The target was a peptidoglycan-binding protein from Streptomyces.

Target sequence: MTTRLGLLAAAVAVITGGLSTTADASPAAATLQYGSQGYGVKCVQEAVNDWAWRTGRGWPLSVDGGFGSGTRTWVKKFQSASGVSADGVVGQQTGNSVLANLQGDSTWRHDCYDYVPSTHG

Starting minibinder: LIAKIKAVIKEIKESKKLIKETAKKMKALTKKMKKGPGLPPRKDKEKMSALVALYNAYTAIYKLDIAELIALLKMLN

The predicted pose of the binder on its target:
Amino acid sequence: MTTRLGLLAAAVAVITGGLSTTADASPAAATLQYGSQGYGVKCVQEAVNDWAWRTGRGWPLSVDGGFGSGTRTWVKKFQSASGVSADGVVGQQTGNSVLANLQGDSTWRHDCYDYVPSTHG
Amino acid sequence: LIAKIKAVIKEIKESKKLIKETAKKMKALTKKMKKGPGLPPRKDKEKMSALVALYNAYTAIYKLDIAELIALLKMLN
């Protein structure tokens, strides 16, 4: 019988397919929520961590691109602090705050613009 | 059945040890990250994110193994 620790040692199959969805403007980026996967989720997780660090809340999330319950919990905290509805769903309003919290790191802000919904920013 | 129970108990002990070791590393890195001004360097952010992922993975395995142990013990009755 294969143990769960042995399964963890097995390589996680990561599909890094070449399916390009070269995003146009940030307003066209998809809403991110529980169950979402991909680079936009990494952007959200990084921004939430940066915010959490600046405000003394630690470094709560793995930046793994998977929008699980931990990410949803911390997005709700982030939304409350940002003055937007704390529904755990990253729409355009939450996305504005996500991109604002990536300031000072040109790699993340530049790359994340096309993957995080926003009103433009 | 008994051999399977023993294997699950062994894994629980190992995952608990790994959770502890990972938490210790996270605490040490947090202290290092606090020494600099502002946000931590990207390398430290990446290290911390990897440690959080390991901590979460070991915790999930621990919880599943506890649930499996409980189910196996019920089969003895």
């Amino acid at each position: 019988m294969t143990t769960r620790l042995g399964l963890l040692a097995a390589a996680v199959a990561v599909i890094t397919g070449g399916l390009s969805t070269t995003a146009d403007a940030s307003p066209a980026a998809a809403t991110l929520q529980y169950g979402s996967q991909g680079y936009g989720v990494k952007c959200v997780q990084e921004a939430v961590n940066d915010w959490a660090w600046r405000t003394g809340r630690g470094w709560p999330l793995s930046v793994d691109g998977g929008f699980g319950s931990g990410t949803r919990t911390w997005v709700k905290k982030f939304q409350s602090a940002s003055g937007v509805s704390a529904d755990g769903v990253v729409g355009q309003q939450t996305g504005n705050s996500v991109l604002a919290n990536l300031q000072g790191d040109s790699t993340w802000r530049h790359d994340c613009y096309d993957y995080v919904p926003s009103t433009h920013g | 059945l008994i051999a399977k129970i023993k294997a699950v108990i062994k894994e629980i002990k190992e995952s608990k040890k790994l959770i502890k070791e990972t938490a210790k590393k996270m605490k040490a890195l947090t202290k290092k990250m606090k020494k600099g001004p502002g946000l931590p360097p990207r390398k430290d952010k990446e290290k911390m994110s990897a440690l959080v992922a390991l901590y979460n993975a070991y915790t999930a395995i621990y919880k599943l193994d506890i649930a499996e142990l409980i189910a196996l013990l019920k089969m003895l009755n």

Every structure and outcome here was computed, and none was measured in the lab.

### Mutant 1

K4->E changed a helix 1 residue with no lasting target contact, and L39->Y replaced a loop leucine lying against target D50, W53 and R54. The mutant ranked far worse than the starting design, which remained the parent sequence. No reliable complex emerged, perhaps because tyrosine was too bulky for the leucine's site.

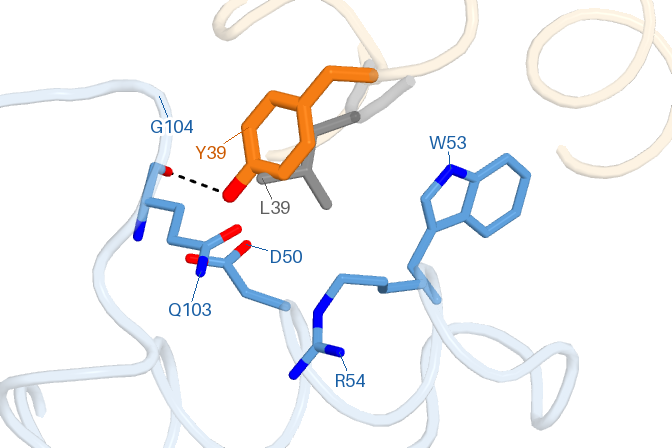
L39->Y near target D50, W53 and R54, with the old side chain gray, the new one orange and target residues blue. These views use one predicted model apiece and draw its polar contacts as dashes; the text counts only contacts that most of the models share.

### Mutant 2

L39->F came with K10->Q, away from the interface, and I61->L, where helix 2 met target R4, L5 and L8. This also ranked far worse, and its placement was uncertain. A second aromatic at position 39 suggested a shape problem, though the substitution was not isolated.

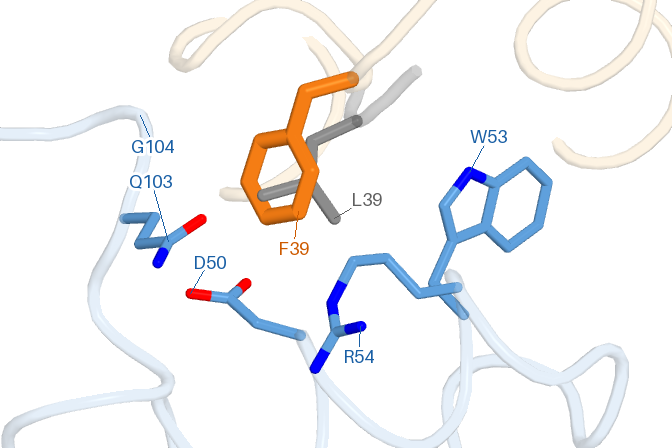
L39->F beside target D50, W53 and R54.

### Mutant 3

Helix 1 received E11->Q and E14->K. E11 had touched target T3, R4 and L5, hydrogen bonding to the backbone of the last two, while E14 grazed L5. The ranking hardly moved, and the parent sequence stayed. Neither new residue held a contact, and binder A57 and Y58 lost theirs in the target's L5/L8 patch, so that patch probably contributed little.

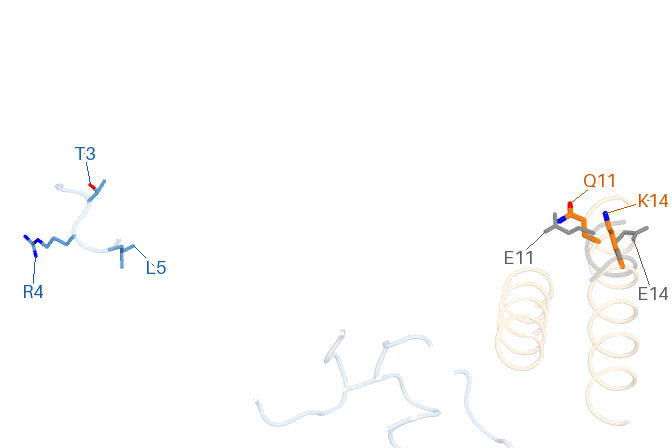
E11->Q and E14->K with target T3, R4 and L5.

### Mutant 4

L39->R and P40->Y replaced two loop residues resting on target W53, while E68->I replaced a helix 2 salt-bridge partner of target R4. The result ranked far worse, with no convincing binding mode. Losing both leucine's hydrophobic surface and proline's rigidity may have disrupted the loop.

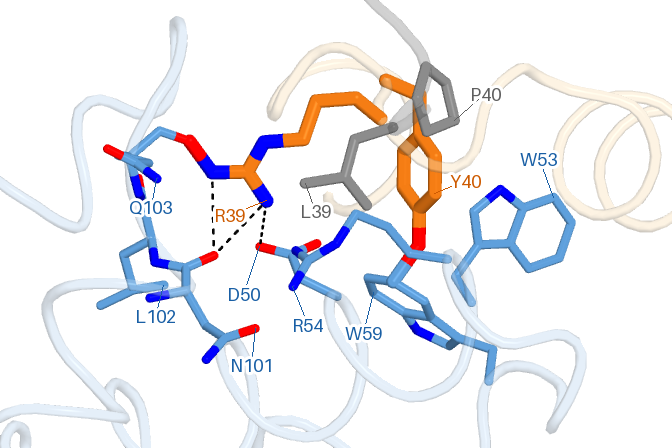
L39->R and P40->Y around target D50, W53, R54 and W59.

### Mutant 5

E11->D shortened the side chain beside the target's N-terminus. K45->R replaced a helix 2 lysine that formed salt bridges with target E46 and D50 and lay against W59. The mutant ranked about level and was not kept. D11 made no stable contact, but R45 paired with target E46 and D105, stayed against W59 and gained a backbone hydrogen bond to it. Either long, positive side chain seemed to suit this acidic patch.

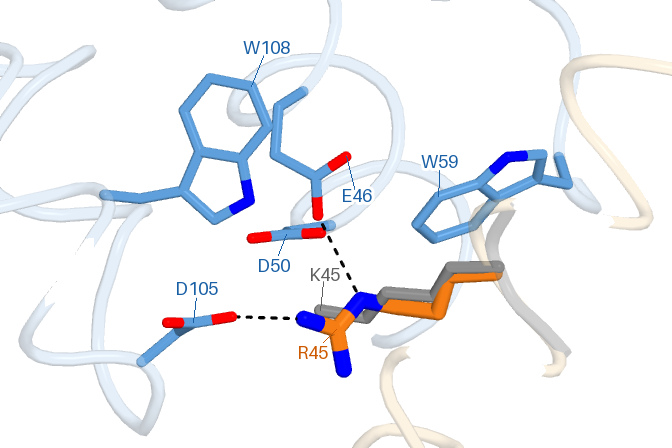
K45->R among target E46, D50, W59 and D105.

### Mutant 6

E11->M and E14->L altered the glutamates near target L5, and K45->L altered the lysine bridging target E46 and D50. Together they ranked far worse, and the binder could not be placed reliably. Since positions 11 and 14 had tolerated other changes, the lost charge at 45 was the likeliest cause.

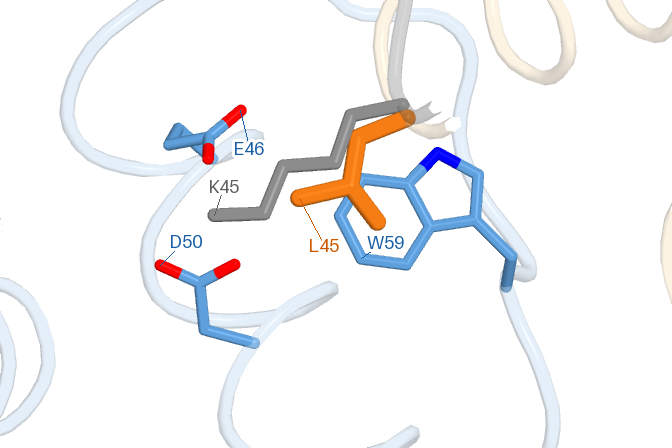
K45->L overlaid on the parent's pose, with target E46, D50 and W59.

### Mutant 7

K34->M changed a helix 1 residue touching target W53, and L64->Y a helix 2 residue touching target R4. This pair ranked worse. The predicted arrangement was too uncertain to show which substitution mattered.

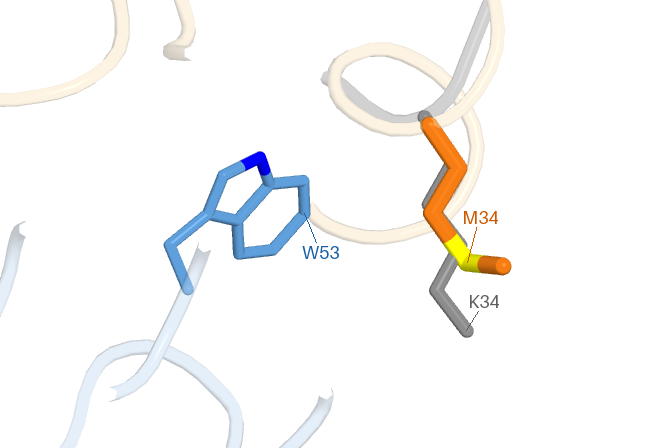
K34->M next to target W53.

### Mutant 8

In helix 2, V52->I enlarged a valine that met target P60, L61 and S62, and A53->S added a hydroxyl to a residue just reaching S62. The mutant ranked better and became the parent sequence.

I52 now lay against target W59, L61 and S62, and S53 hydrogen bonded to S62. Binder M33 and P40 also reached target W59, while binder S49 traded its hydrogen bond to W59 for another to S62. Fuller burial of the tryptophan and extra polar pairing plausibly helped, but this mutant could not separate the two substitutions.

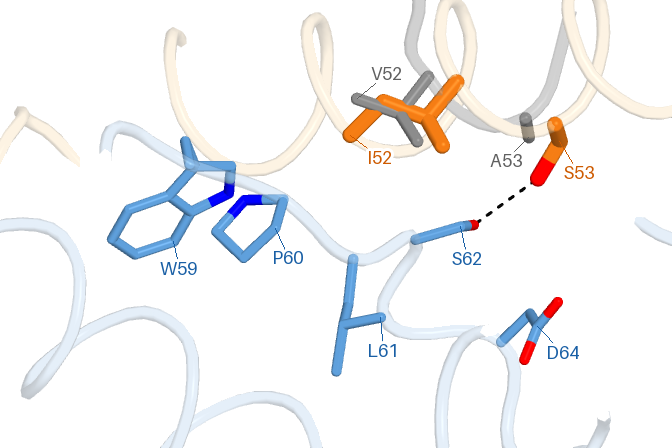
V52->I and A53->S along target W59, P60, L61 and S62.

### Mutant 9

I52->T and S53->H replaced the new residues facing the target's W59 to S62 stretch, and Y58->W changed a contact with target L5 and L8. It ranked far worse than the new parent sequence and gave no dependable complex. Threonine probably offered too little hydrophobic surface, and histidine may not have fitted where serine did.

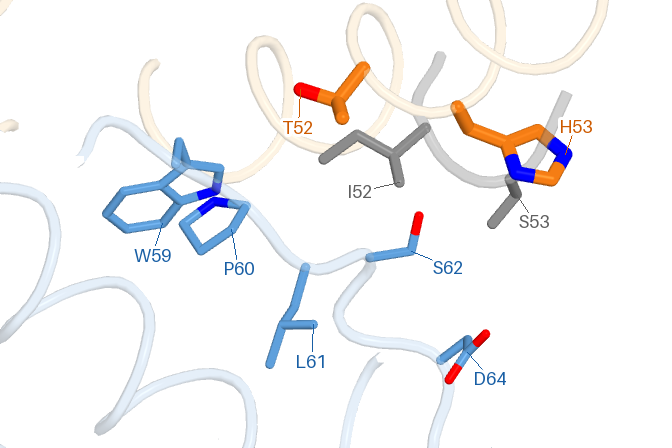
I52->T and S53->H facing target W59, L61 and S62.

### Mutant 10

I52->V restored valine opposite target W59, L61 and S62, alongside P41->S and K47->R at positions without persistent contacts. The ranking was far worse, and the pose was unresolved. Valine had been workable in the starting design, so another change, perhaps losing the loop proline, likely contributed.

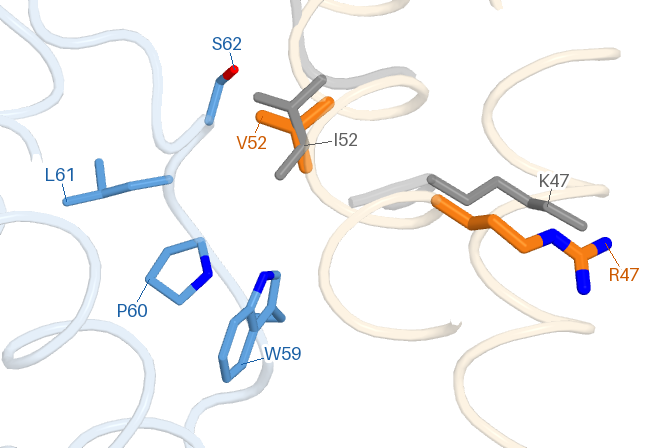
I52->V and K47->R with target W59 through S62.

### Mutant 11

P40->S removed the proline touching target W53 and W59, and I52->L moved the branch point of the side chain against W59, L61 and S62. This combination ranked far worse. No clear pose was found, but a looser loop and altered packing could both have disturbed the fit around target W59.

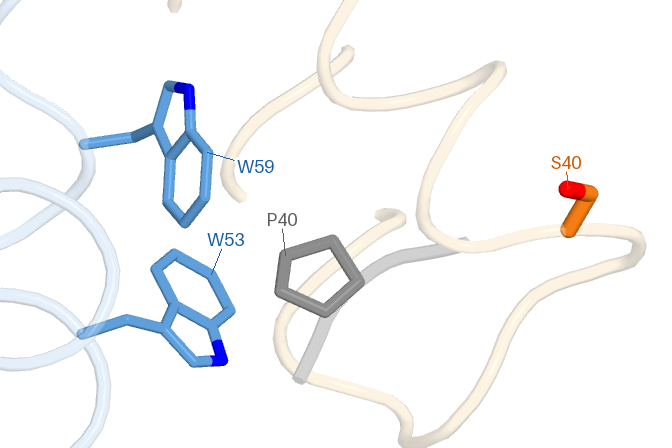
P40->S overlaid on the parent's pose, with target W53 and W59.

### Mutant 12

E11->R and S15->G changed residues at the target's N-terminus, and I52->M changed the isoleucine against target W59, L61 and S62. The mutant ranked worse. R11 and G15 held no contacts, and several others to target L5 and L8 disappeared. M52 touched target P60, L61 and S62 but missed W59, which may have been the costlier loss given mutant 3.

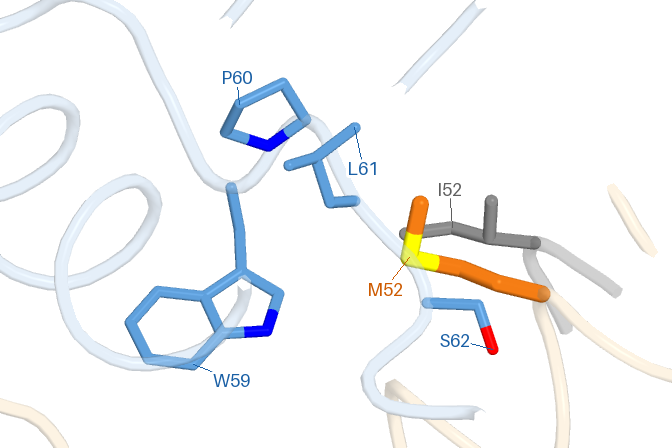
I52->M beside target W59, P60, L61 and S62.

### Mutant 13

L18->I, K34->F and D65->E altered contacts with target L5, W53 and R4, respectively, the last a salt bridge. They ranked far worse, leaving no trustworthy structure to explain why. Phenylalanine beside target W53 was the most drastic chemical change, but was only a suspect.

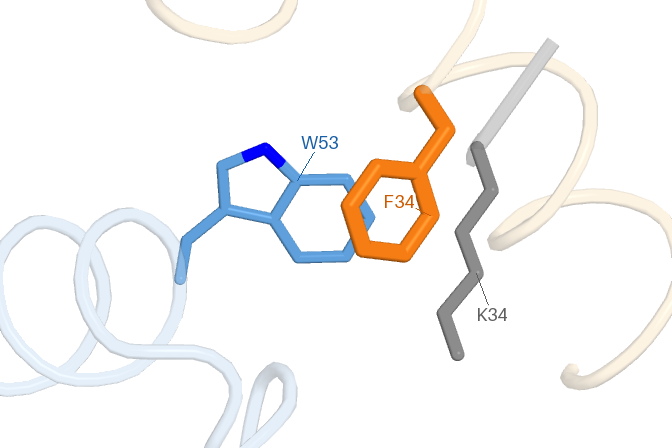
K34->F alongside target W53.

### Mutant 14

E11->A trimmed the glutamate at target T3, R4 and L5, while L39->K put a charge on the position covering target D50, W53 and R54. This ranked far worse, without a settled pose. Although lysine might have paired with D50, the site apparently preferred a branched hydrophobic residue.

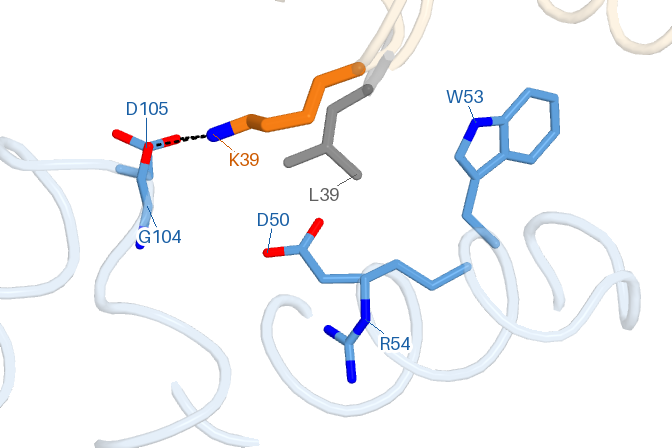
L39->K near target D50, W53, R54 and D105.

### Mutant 15

P40->V and I52->L again changed two residues that shared target W59. Like mutant 11, it ranked far worse and lacked a reliable placement. A hydrophobic residue at 40 did not rescue the pair, suggesting that proline's ring, isoleucine's shape or both mattered.

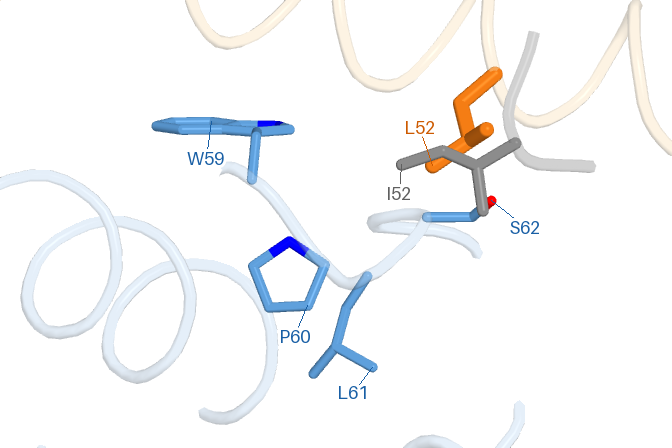
I52->L opposite target W59 through S62.

### Mutant 16

L39->M changed the leucine on target D50, W53 and R54. K45->V replaced the lysine that by now bridged target E46, D50 and D105, and D65->W replaced a partner of target R4. The three ranked far worse, with an uncertain complex. As in mutant 6, losing the positive charge at 45 was a plausible cause, though not an isolated one.

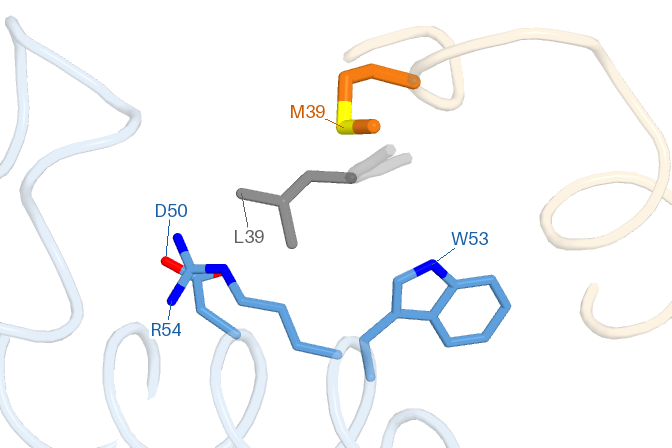
L39->M overlaid on the parent's pose, with target D50, W53 and R54.

### Mutant 17

E14->A and S15->V replaced residues that only brushed target L5. R42->E reversed a helix 2 charge that had paired with target D105 in the starting design but had no stable partner in the parent sequence. The mutant ranked far better, and all three substitutions were carried forward.

A14 and V15 made no lasting contacts. E42 touched target T107 but sat near the acidic E46 and D105, where repulsion would be expected. Binder L39 gained packing against target D105, and binder K45 against E46. The loop region may have seated more closely, or alanine may have stabilized helix 1, but the contacts did not explain so large a gain.

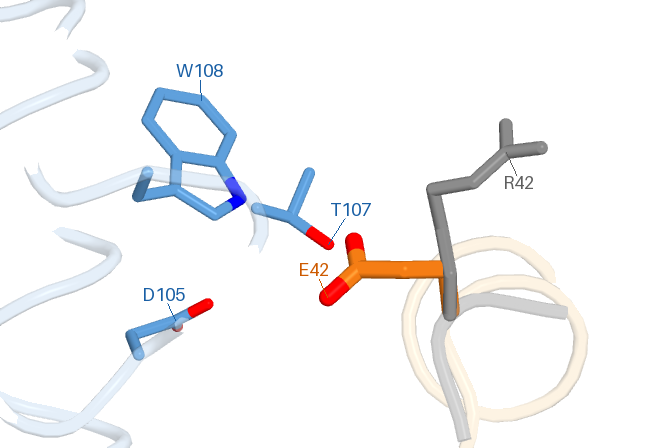
R42->E with target D105, T107 and W108.

### Mutant 18

K34->M and I52->V revisited the lysine on target W53 and the isoleucine on target W59, L61 and S62. Against the updated parent sequence, this ranked worse. M34 still touched W53, but V52 met target P60 in place of W59. Binder L39 also left target W53, and binder S53 lost its hydrogen bond to target S62. The shorter valine may have loosened the surrounding fit, although M34 could have contributed.

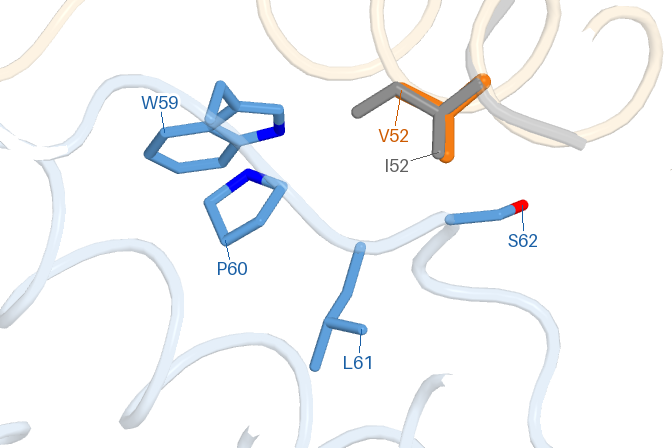
I52->V near target W59 through S62, with the old binder overlaid on the new pose.

### Mutant 19

M33->A shortened a helix 1 residue spanning target W53 and W59, and E42->Q neutralized the residue on target T107. S49->K replaced a helix 2 serine hydrogen bonded to target S62 and the V63 backbone. The mutant ranked far worse and had no well-defined pose. Lost tryptophan packing or crowding by lysine could explain this, so the effect of neutralizing E42 remained unknown.

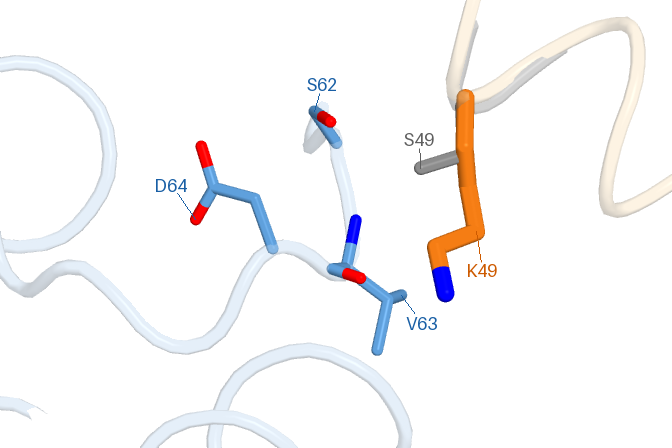
S49->K overlaid on the parent's pose, with target S62, V63 and D64.

### What the predictions favored

Mutant 17 was the best design, carrying E14->A, S15->V, R42->E, V52->I and A53->S. It ranked far better than the start and had a confidently predicted interface.

Final sequence: LIAKIKAVIKEIKAVKKLIKETAKKMKALTKKMKKGPGLPPEKDKEKMSALISLYNAYTAIYKLDIAELIALLKMLN

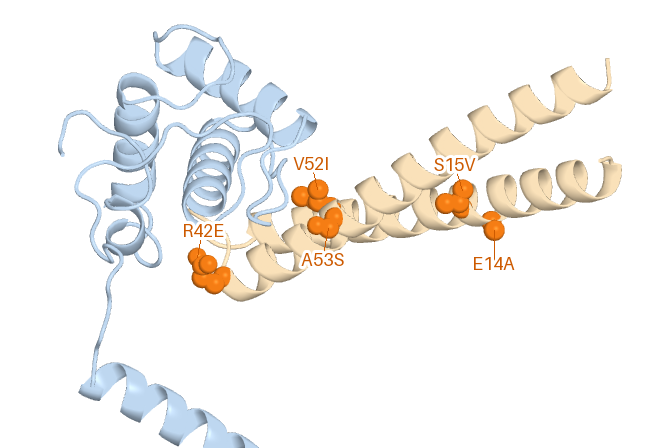
The final complex, with the target pale blue, the binder pale orange and side chains changed from the start as orange spheres.

The predictions favored a binder that covered the target's W53 and W59. Binder T30, M33, K34, L39 and P40 surrounded W53, with a backbone hydrogen bond from G38, while binder M33, P40, K45, M48 and I52 covered W59. The preferred pattern had leucine at 39, proline at 40 and isoleucine at 52, plus lysine or arginine at 45 for the acidic patch around target E46. Small hydroxyl side chains at 49 and 53 suited the target's S62/V63 loop. Glutamate at 42 belonged to the best design but was never tested alone, and contacts with the target's N-terminus appeared dispensable, since the final interface had none.

Most substitutions were tested in groups, so the cautions are inferences. The predictions argued against aromatic or charged residues at 39, uncharged residues at 45, bulky residues at 49 or 53, and replacing K34, P40 or I52, even when the replacement for I52 was another aliphatic residue.